User: How does this starting minibinder sit on RuvC, the crossover junction endodeoxyribonuclease from Enterococcus?

Target: MAVIMAFDQALAGPTGYAVFDRQTQELITYGKFTGGTLLNCKDNVVELIDKWKPVHVILEDVQQQRNVQTFKVLSMLLGVLQIALEERGINYTVVHVMTWRAKNQIHARNRAEAKRMAQTLIEELYGVKPTQDECEAVLIGRYYFLSRVEF

Starting binder: SEDDRKTYEMFRGFGADAVAERREQGDSLEEIRALLAAQLAAIPLETEDERDVANYTRVQIEVAEELMAQ

Folding the sequences together gives this model.
């Protein structure tokens, strides 16, 4: 059974994750963890990757931040995760928030509305009510299916 | 299409907030526009994601230019 995984990686707050069956597109599971540091976040992601052995991973790209140090640290986190995936031979996609929101038809005016719409959409699609951090990871994963060109 | 219009409207909403946030940080509209133009020029436009980000960046420039005209 081939799965894909998505991460909404963060340091100051929870990192959301989602696991999907690649063939059926079913949401298998979702969750979150608190990172705190680059190393702890990497260790949690690697543990999940080693458990699920995804054939593809979707990561959210880093947005420009008011705090330059936050932007730098999140960029380092993205780089660390990319290296961990490359070392394991796992394919990945990096996607901007505006791209996966548009593809999921989350046409919100602001972040609060976007998060509410995501929760509503996920309940409609999968019959579950994850926390907001988990919902974003789920829709990042759904982007994989919405954007793929079938061969 | 309706999806393209809705996407554009979303980009306008978030773009206006982004420009306002940079102004709150003390950047002038001219500085914001110059930064956005540089960012746009650096985008390769090879993937769908890159093209969407470029479109979002163009919308932010549009917002900045509209504000400069006031």
């Amino acid at each position: 059974m081939a799965v894909i995984m998505a991460f909404d990686q963060a340091l100051a707050g929870p990192t959301g994750y989602a696991v999907f069956d690649r063939q059926t597109q079913e949401l298998i599971t979702y969750g979150k963890f608190t990172g705190g540091t680059l190393l702890n976040c990497k260790d949690n992601v690697v543990e999940l990757i080693d458990k699920w052995k995804p054939v593809h991973v979707i990561l959210e790209d880093v947005q420009q931040q008011r705090n330059v140090q936050t932007f730098k640290v999140l960029s380092m986190l993205l780089g660390v995760l990319q290296i961990a995936l490359e070392e394991r031979g796992i394919n990945y996609t990096v996607v901007h928030v505006m791209t996966w929101r548009a593809k999921n038809q989350i046409h919100a005016r602001n972040r609060a509305e976007a998060k509410r719409m995501a929760q509503t959409l996920i309940e409609e699609l999968y019959g579950v009510k994850p926390t907001q951090d988990e919902c974003e990871a789920v829709l990042i994963g759904r982007y994989y299916f919405l954007s793929r060109v079938e061969f | 299409s309706e999806d393209d219009r809705k996407t554009y409207e979303m980009f306008r909403g978030f773009g206006a907030d982004a420009v306002a946030e940079r102004r709150e940080q003390g950047d002038s509209l001219e500085e914001i526009r110059a930064l956005l133009a540089a960012q746009l020029a650096a985008i390769p436009l090879e993937t769908e994601d890159e093209r969407d980000v470029a479109n979002y960046t163009r919308v932010q420039i549009e917002v900045a230019e509209e504000l400069m005209a006031q």

Expert: Every structure and every effect on binding described here is computed, not measured. The binder docks mainly through helices 1 and 3. On helix 1, K6 and T7 meet the target's H107, while M10, F11 and F14 cover a patch around the target's M98 and R101. Farther along, E21, E24 and Q25 gather at the target's R66. Helix 3 sets D49, V53 and Y56 against the target stretch from V95 to T99, and pairs E48 with the target's K103. From helix 2, Q39 reaches the target's Q64.

User: Taking that design as the reference, what does Q to I at position 39 do?

Expert: It is predicted to diminish binding. Q39 hydrogen-bonds to the target's Q64, which isoleucine's side chain cannot do. That may explain the loss, though the mutant has no reliable placement to inspect.

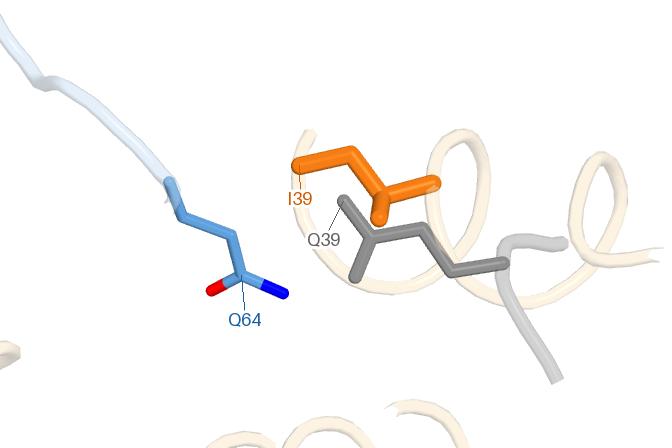
Q to I at position 39 near the target's Q64, with the old side chain gray, the new one orange and target residues blue. Throughout, dashed lines are the polar contacts of just the one model drawn; only those that persist from model to model count as bonds in the text.

User: And D to E at position 49?

Expert: Predicted binding diminishes. D49, on helix 3, rests against the target's V95 and T99 and hydrogen-bonds to T99 and the H96 backbone. Glutamate keeps the charge but may overshoot those partners; how it would sit is uncertain.

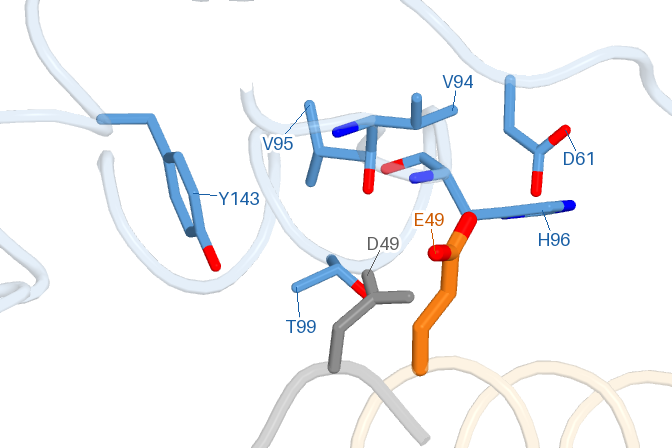
D to E at position 49, with the target's V95, H96 and T99.

User: What about F to R at position 14?

Expert: This mutation is expected to diminish binding. F14 lies among the target's M98, R101, R109, N110 and R111. The mutant finds no convincing fit, plausibly because a positive charge replaces a well-packed ring amid arginines.

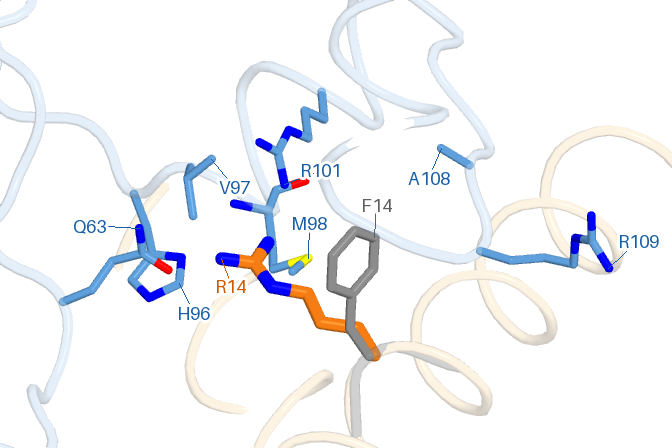
F to R at position 14, overlaid on the reference pose near the target's M98, R101 and R109.

User: How does E to Q at position 21 fare?

Expert: It is predicted to boost binding, and this mutant becomes the reference. E21 only leans on the target's R66. Q21 keeps that contact and also touches and hydrogen-bonds to the target's Q64. An amide can both donate and accept hydrogen bonds, which probably suits this polar loop.

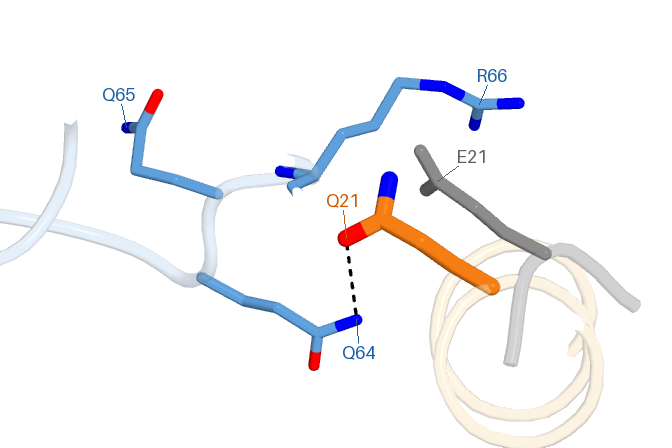
E to Q at position 21, with the target's Q64, Q65 and R66.

User: Suppose we combine K to E at position 6 with T to L at position 57?

Expert: Together they are predicted to diminish binding sharply. K6 lies against the target's H107, whereas the binder's T57 has no lasting target contact. The mutant's placement is unresolved, and neither mutation can be singled out.

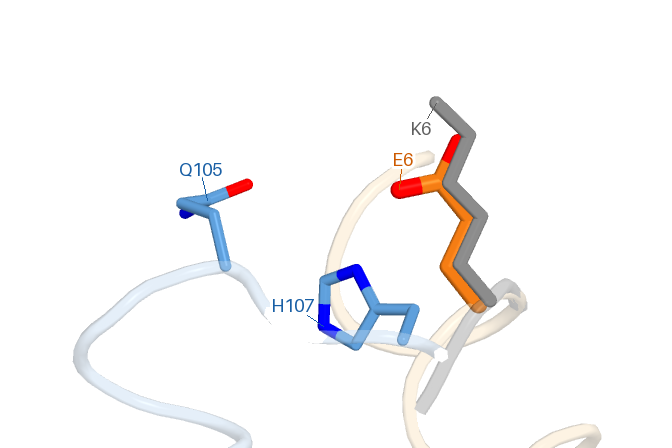
K to E at position 6, near the target's Q105 and H107.

User: What happens with A to W at position 18?

Expert: Binding is predicted to diminish. In the reference, the backbone of A18 on helix 1 hydrogen-bonds to the target's Q64. A bulky indole might crowd that close approach, but no dependable pose emerges to confirm it.

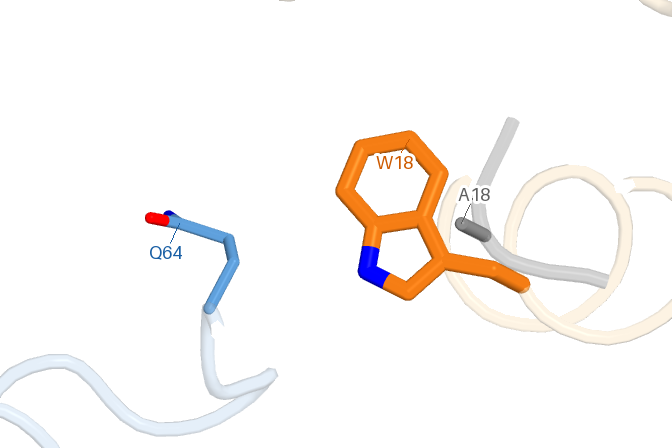
A to W at position 18, beside the target's Q64.

User: And E to W at position 24?

Expert: Predicted binding diminishes greatly. E24 forms a salt bridge with the target's R66, and tryptophan has no charge to sustain it. With the mutant's docking in doubt, that lost pairing is a likely explanation only.

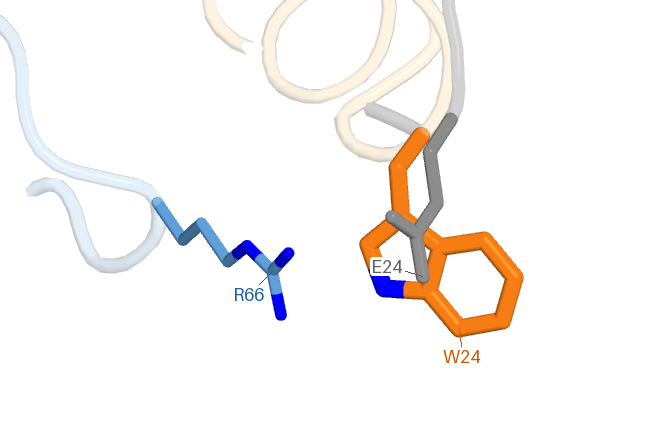
E to W at position 24, beside the target's R66.

User: What does Y to F at position 56 do?

Expert: It is expected to diminish binding substantially. Y56 nestles against the target's H96 and M98. Phenylalanine lacks only the hydroxyl, yet the mutant cannot be placed with confidence. That hydroxyl has no evident bond to the target, so the contacts leave this unexplained.

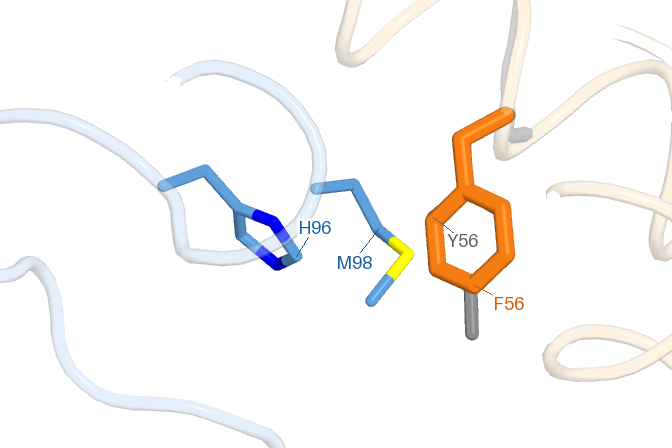
Y to F at position 56, with the target's H96 and M98.

User: How about D to F at position 49?

Expert: The prediction is heavily diminished binding, with no settled pose. Phenylalanine's side chain cannot reproduce D49's hydrogen bonds to the target's T99 and H96 backbone. Alongside the glutamate result, this suggests the site needs something both short and polar.

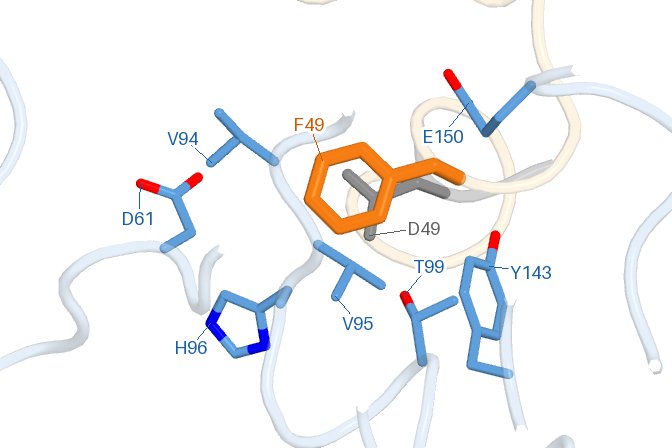
D to F at position 49, overlaid on the reference pose near the target's V95, H96 and T99.

User: What comes of G to D at position 13?

Expert: A boost in binding is predicted, so this mutant is the new reference. G13 has no regular partner, but D13 rests against the target's R109. Elsewhere, F14 gains contact with the target's A108, and E48 hydrogen-bonds to the target's Y143. An acid plausibly suits this arginine-rich loop, although no salt bridge appears, and replacing glycine may also steady helix 1.

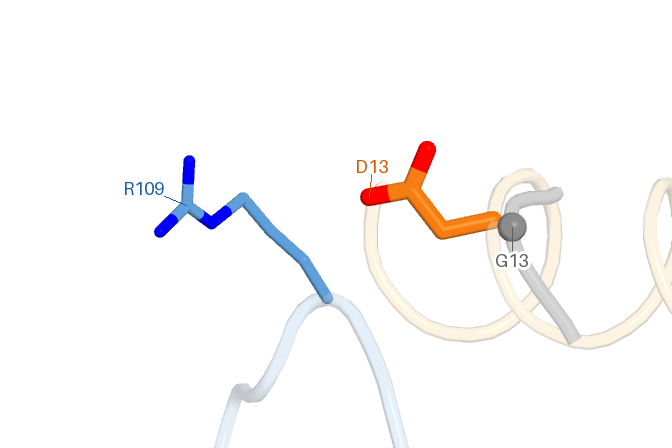
G to D at position 13, beside the target's R109.

User: And A to W at position 18 on this reference?

Expert: Here too it is predicted to diminish binding. A18's backbone bond to the target's Q64 gives way to W18 pressing on Q64 and hydrogen-bonding to its backbone. The binder's Q39 gains a bond to Q64, but its Q21 and R22 lose theirs, and R22 no longer rests there. The ring seems to displace more than it supplies.

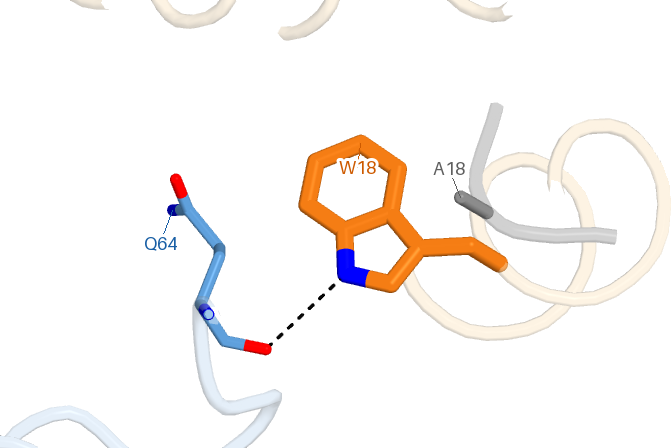
A to W at position 18, with the target's Q64.

User: What about D to Y at position 52?

Expert: This is predicted to diminish binding markedly. D52, on helix 3, touches the target's T99. Tyrosine removes a charge and adds bulk, but the mutant has no trustworthy pose, so the cause is unclear.

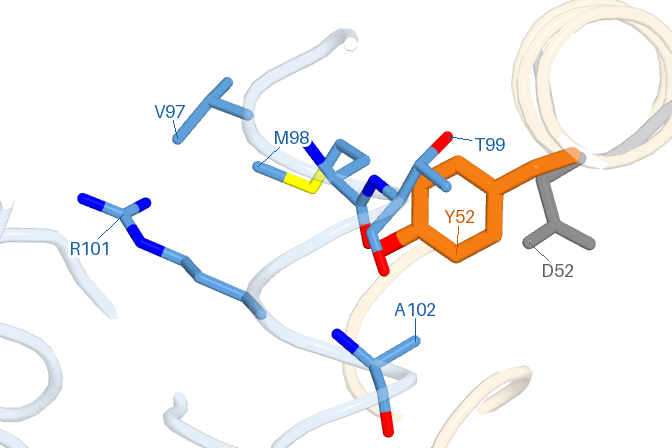
D to Y at position 52, overlaid on the reference pose near the target's M98, T99 and A102.

User: And A to E at position 20 together with D to Y at position 52?

Expert: The pair is expected to diminish binding severely. The binder's A20 makes no consistent target contact, D52 meets the target's T99, and the mutant's position is uncertain. E20 evidently does not offset the loss seen with Y52 alone.

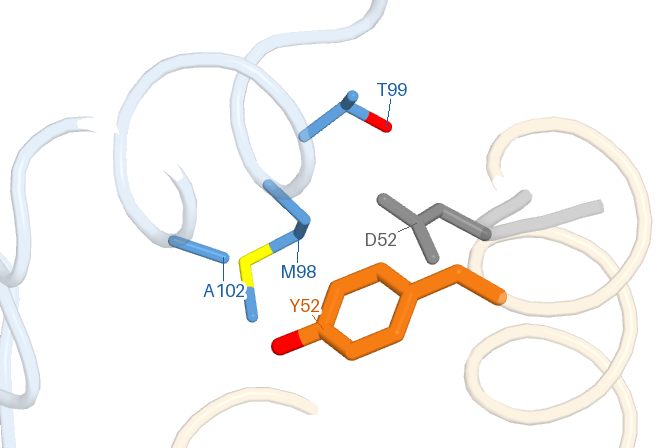
D to Y at position 52, with the target's M98, T99 and A102.

User: What about D to E at position 3 plus K to E at position 6?

Expert: Computed binding is much diminished. D3 only grazes the target's Q105 and H107, while K6 lies on H107. No clear docking emerges. Both mutants carrying E6 fare badly, which casts suspicion on it, but neither isolates it.

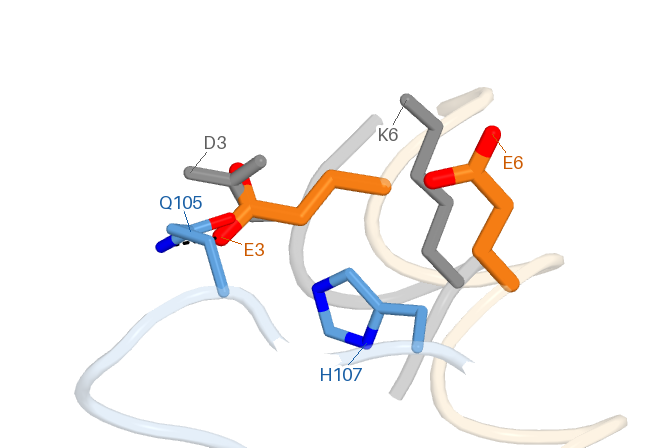
D to E at position 3 and K to E at position 6, near the target's Q105 and H107.

User: How does Y to W at position 56 turn out?

Expert: It is predicted to diminish binding steeply, leaving the pose undetermined. Since neither a smaller nor a larger aromatic substitutes for Y56, the surface formed by the target's H96 and M98 may need tyrosine's particular shape and polarity.

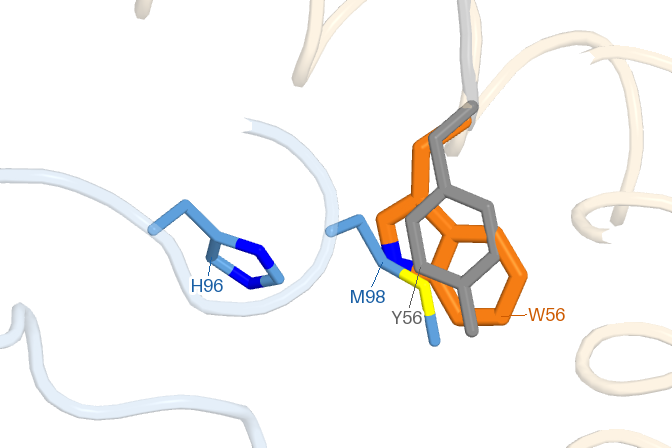
Y to W at position 56, against the target's H96 and M98.

User: And K to H at position 6?

Expert: Predicted binding diminishes strongly, and the mutant lacks a credible fit. This time the mutation at K6 stands alone. Histidine and glutamate are both shorter than lysine and lack its dependable positive charge, so reach toward the target's H107, charge, or both may matter.

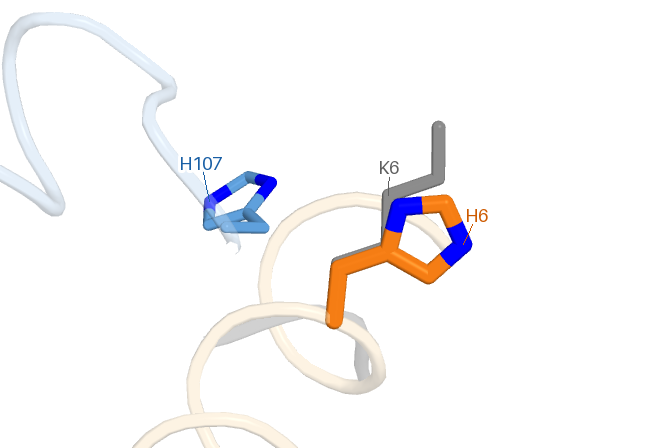
K to H at position 6, beside the target's H107.

User: What does F to Y at position 14 do?

Expert: It is expected to diminish binding by a wide margin. F14 now sits among the target's M98, A108, R109, N110 and R111. The mutant's arrangement is uncertain, but tyrosine and arginine are both longer and more polar than phenylalanine, which suggests a snug site for a nonpolar ring.

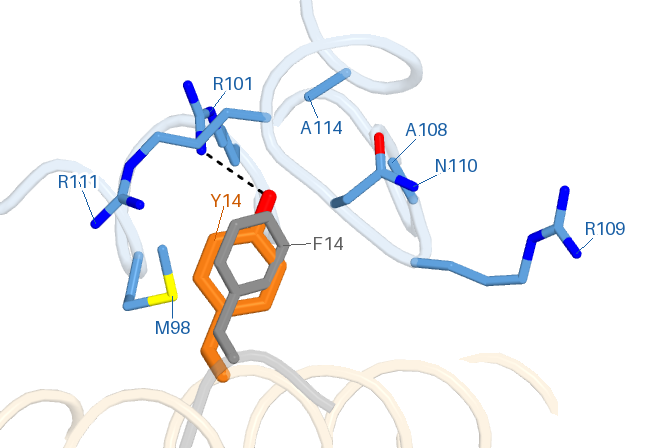
F to Y at position 14, among the target's M98, R101, A108, R109, N110 and R111.

User: What about E to R at position 9 with D to Y at position 52?

Expert: This combination is predicted to boost binding greatly and becomes the reference. Where D52 touches only the target's T99, Y52 spreads across T99, A102 and K103, plausibly covering more of that helix. Neither E9 nor R9 holds a target contact. Yet Y52 alone fares badly on the same reference, so its fit appears to depend on R9. The contacts do not reveal why, and no mutant carries R9 alone.

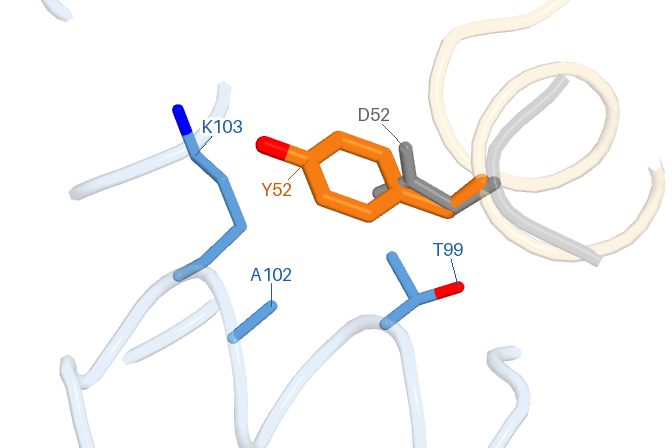
D to Y at position 52, with the target's T99, A102 and K103.

User: And R to D at position 22?

Expert: Binding is predicted to diminish considerably. R22, on helix 1, lies along the target's Q64 and hydrogen-bonds to it. Aspartate is far shorter and reverses the charge, so it probably loses that hold, though the mutant's pose is unreliable.

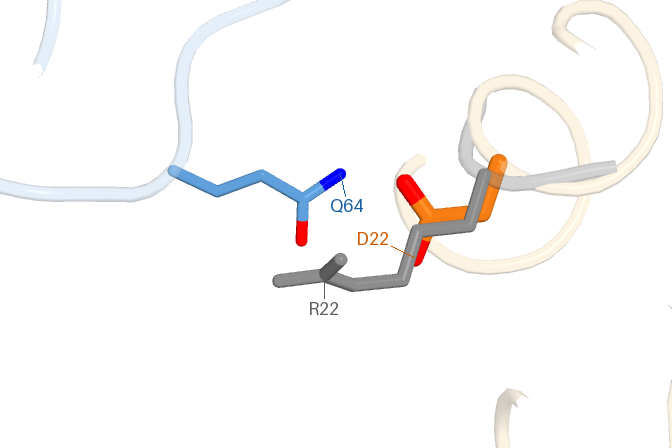
R to D at position 22, overlaid on the reference pose near the target's Q64.

User: Which design comes out best overall?

Expert: The one carrying E to R at position 9, G to D at position 13, E to Q at position 21 and D to Y at position 52. Its interface is modelled with confidence, and its predicted binding is far stronger than the starting design's.

Final binder: SEDDRKTYRMFRDFGADAVAQRREQGDSLEEIRALLAAQLAAIPLETEDERYVANYTRVQIEVAEELMAQ

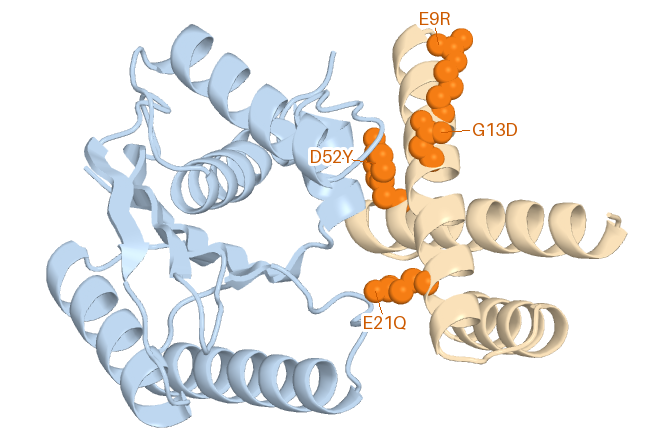
The whole final complex, with the target pale blue, the binder pale orange and side chains that differ from the start as orange spheres.

User: So what does this target want from a binder?

Expert: On helix 1, the predictions favor nonpolar packing around the target's M98 and R101, supplied by M10, F11 and especially F14, with the acidic D13 beside the target's R109. K6 and T7 serve the target's H107. The target loop holding Q64 and R66 suits polar partners: the amides Q21 and Q25, the long R22 and the acidic E24, with a small residue at binder position 18 and Q39 retained on helix 2.

On helix 3, they favor E48 for the target's K103 and Y143, a short, hydrogen-bonding D49 for its H96 backbone and T99, and V53 and Y56 over its H96. Y52 is favored only in company with R9.

They argue against bulk at binder positions 18 and 49, removing the acid at 24, and replacing K6 or R22 with shorter residues lacking the positive charge. Even close substitutes are disfavored for F14, D49 and Y56.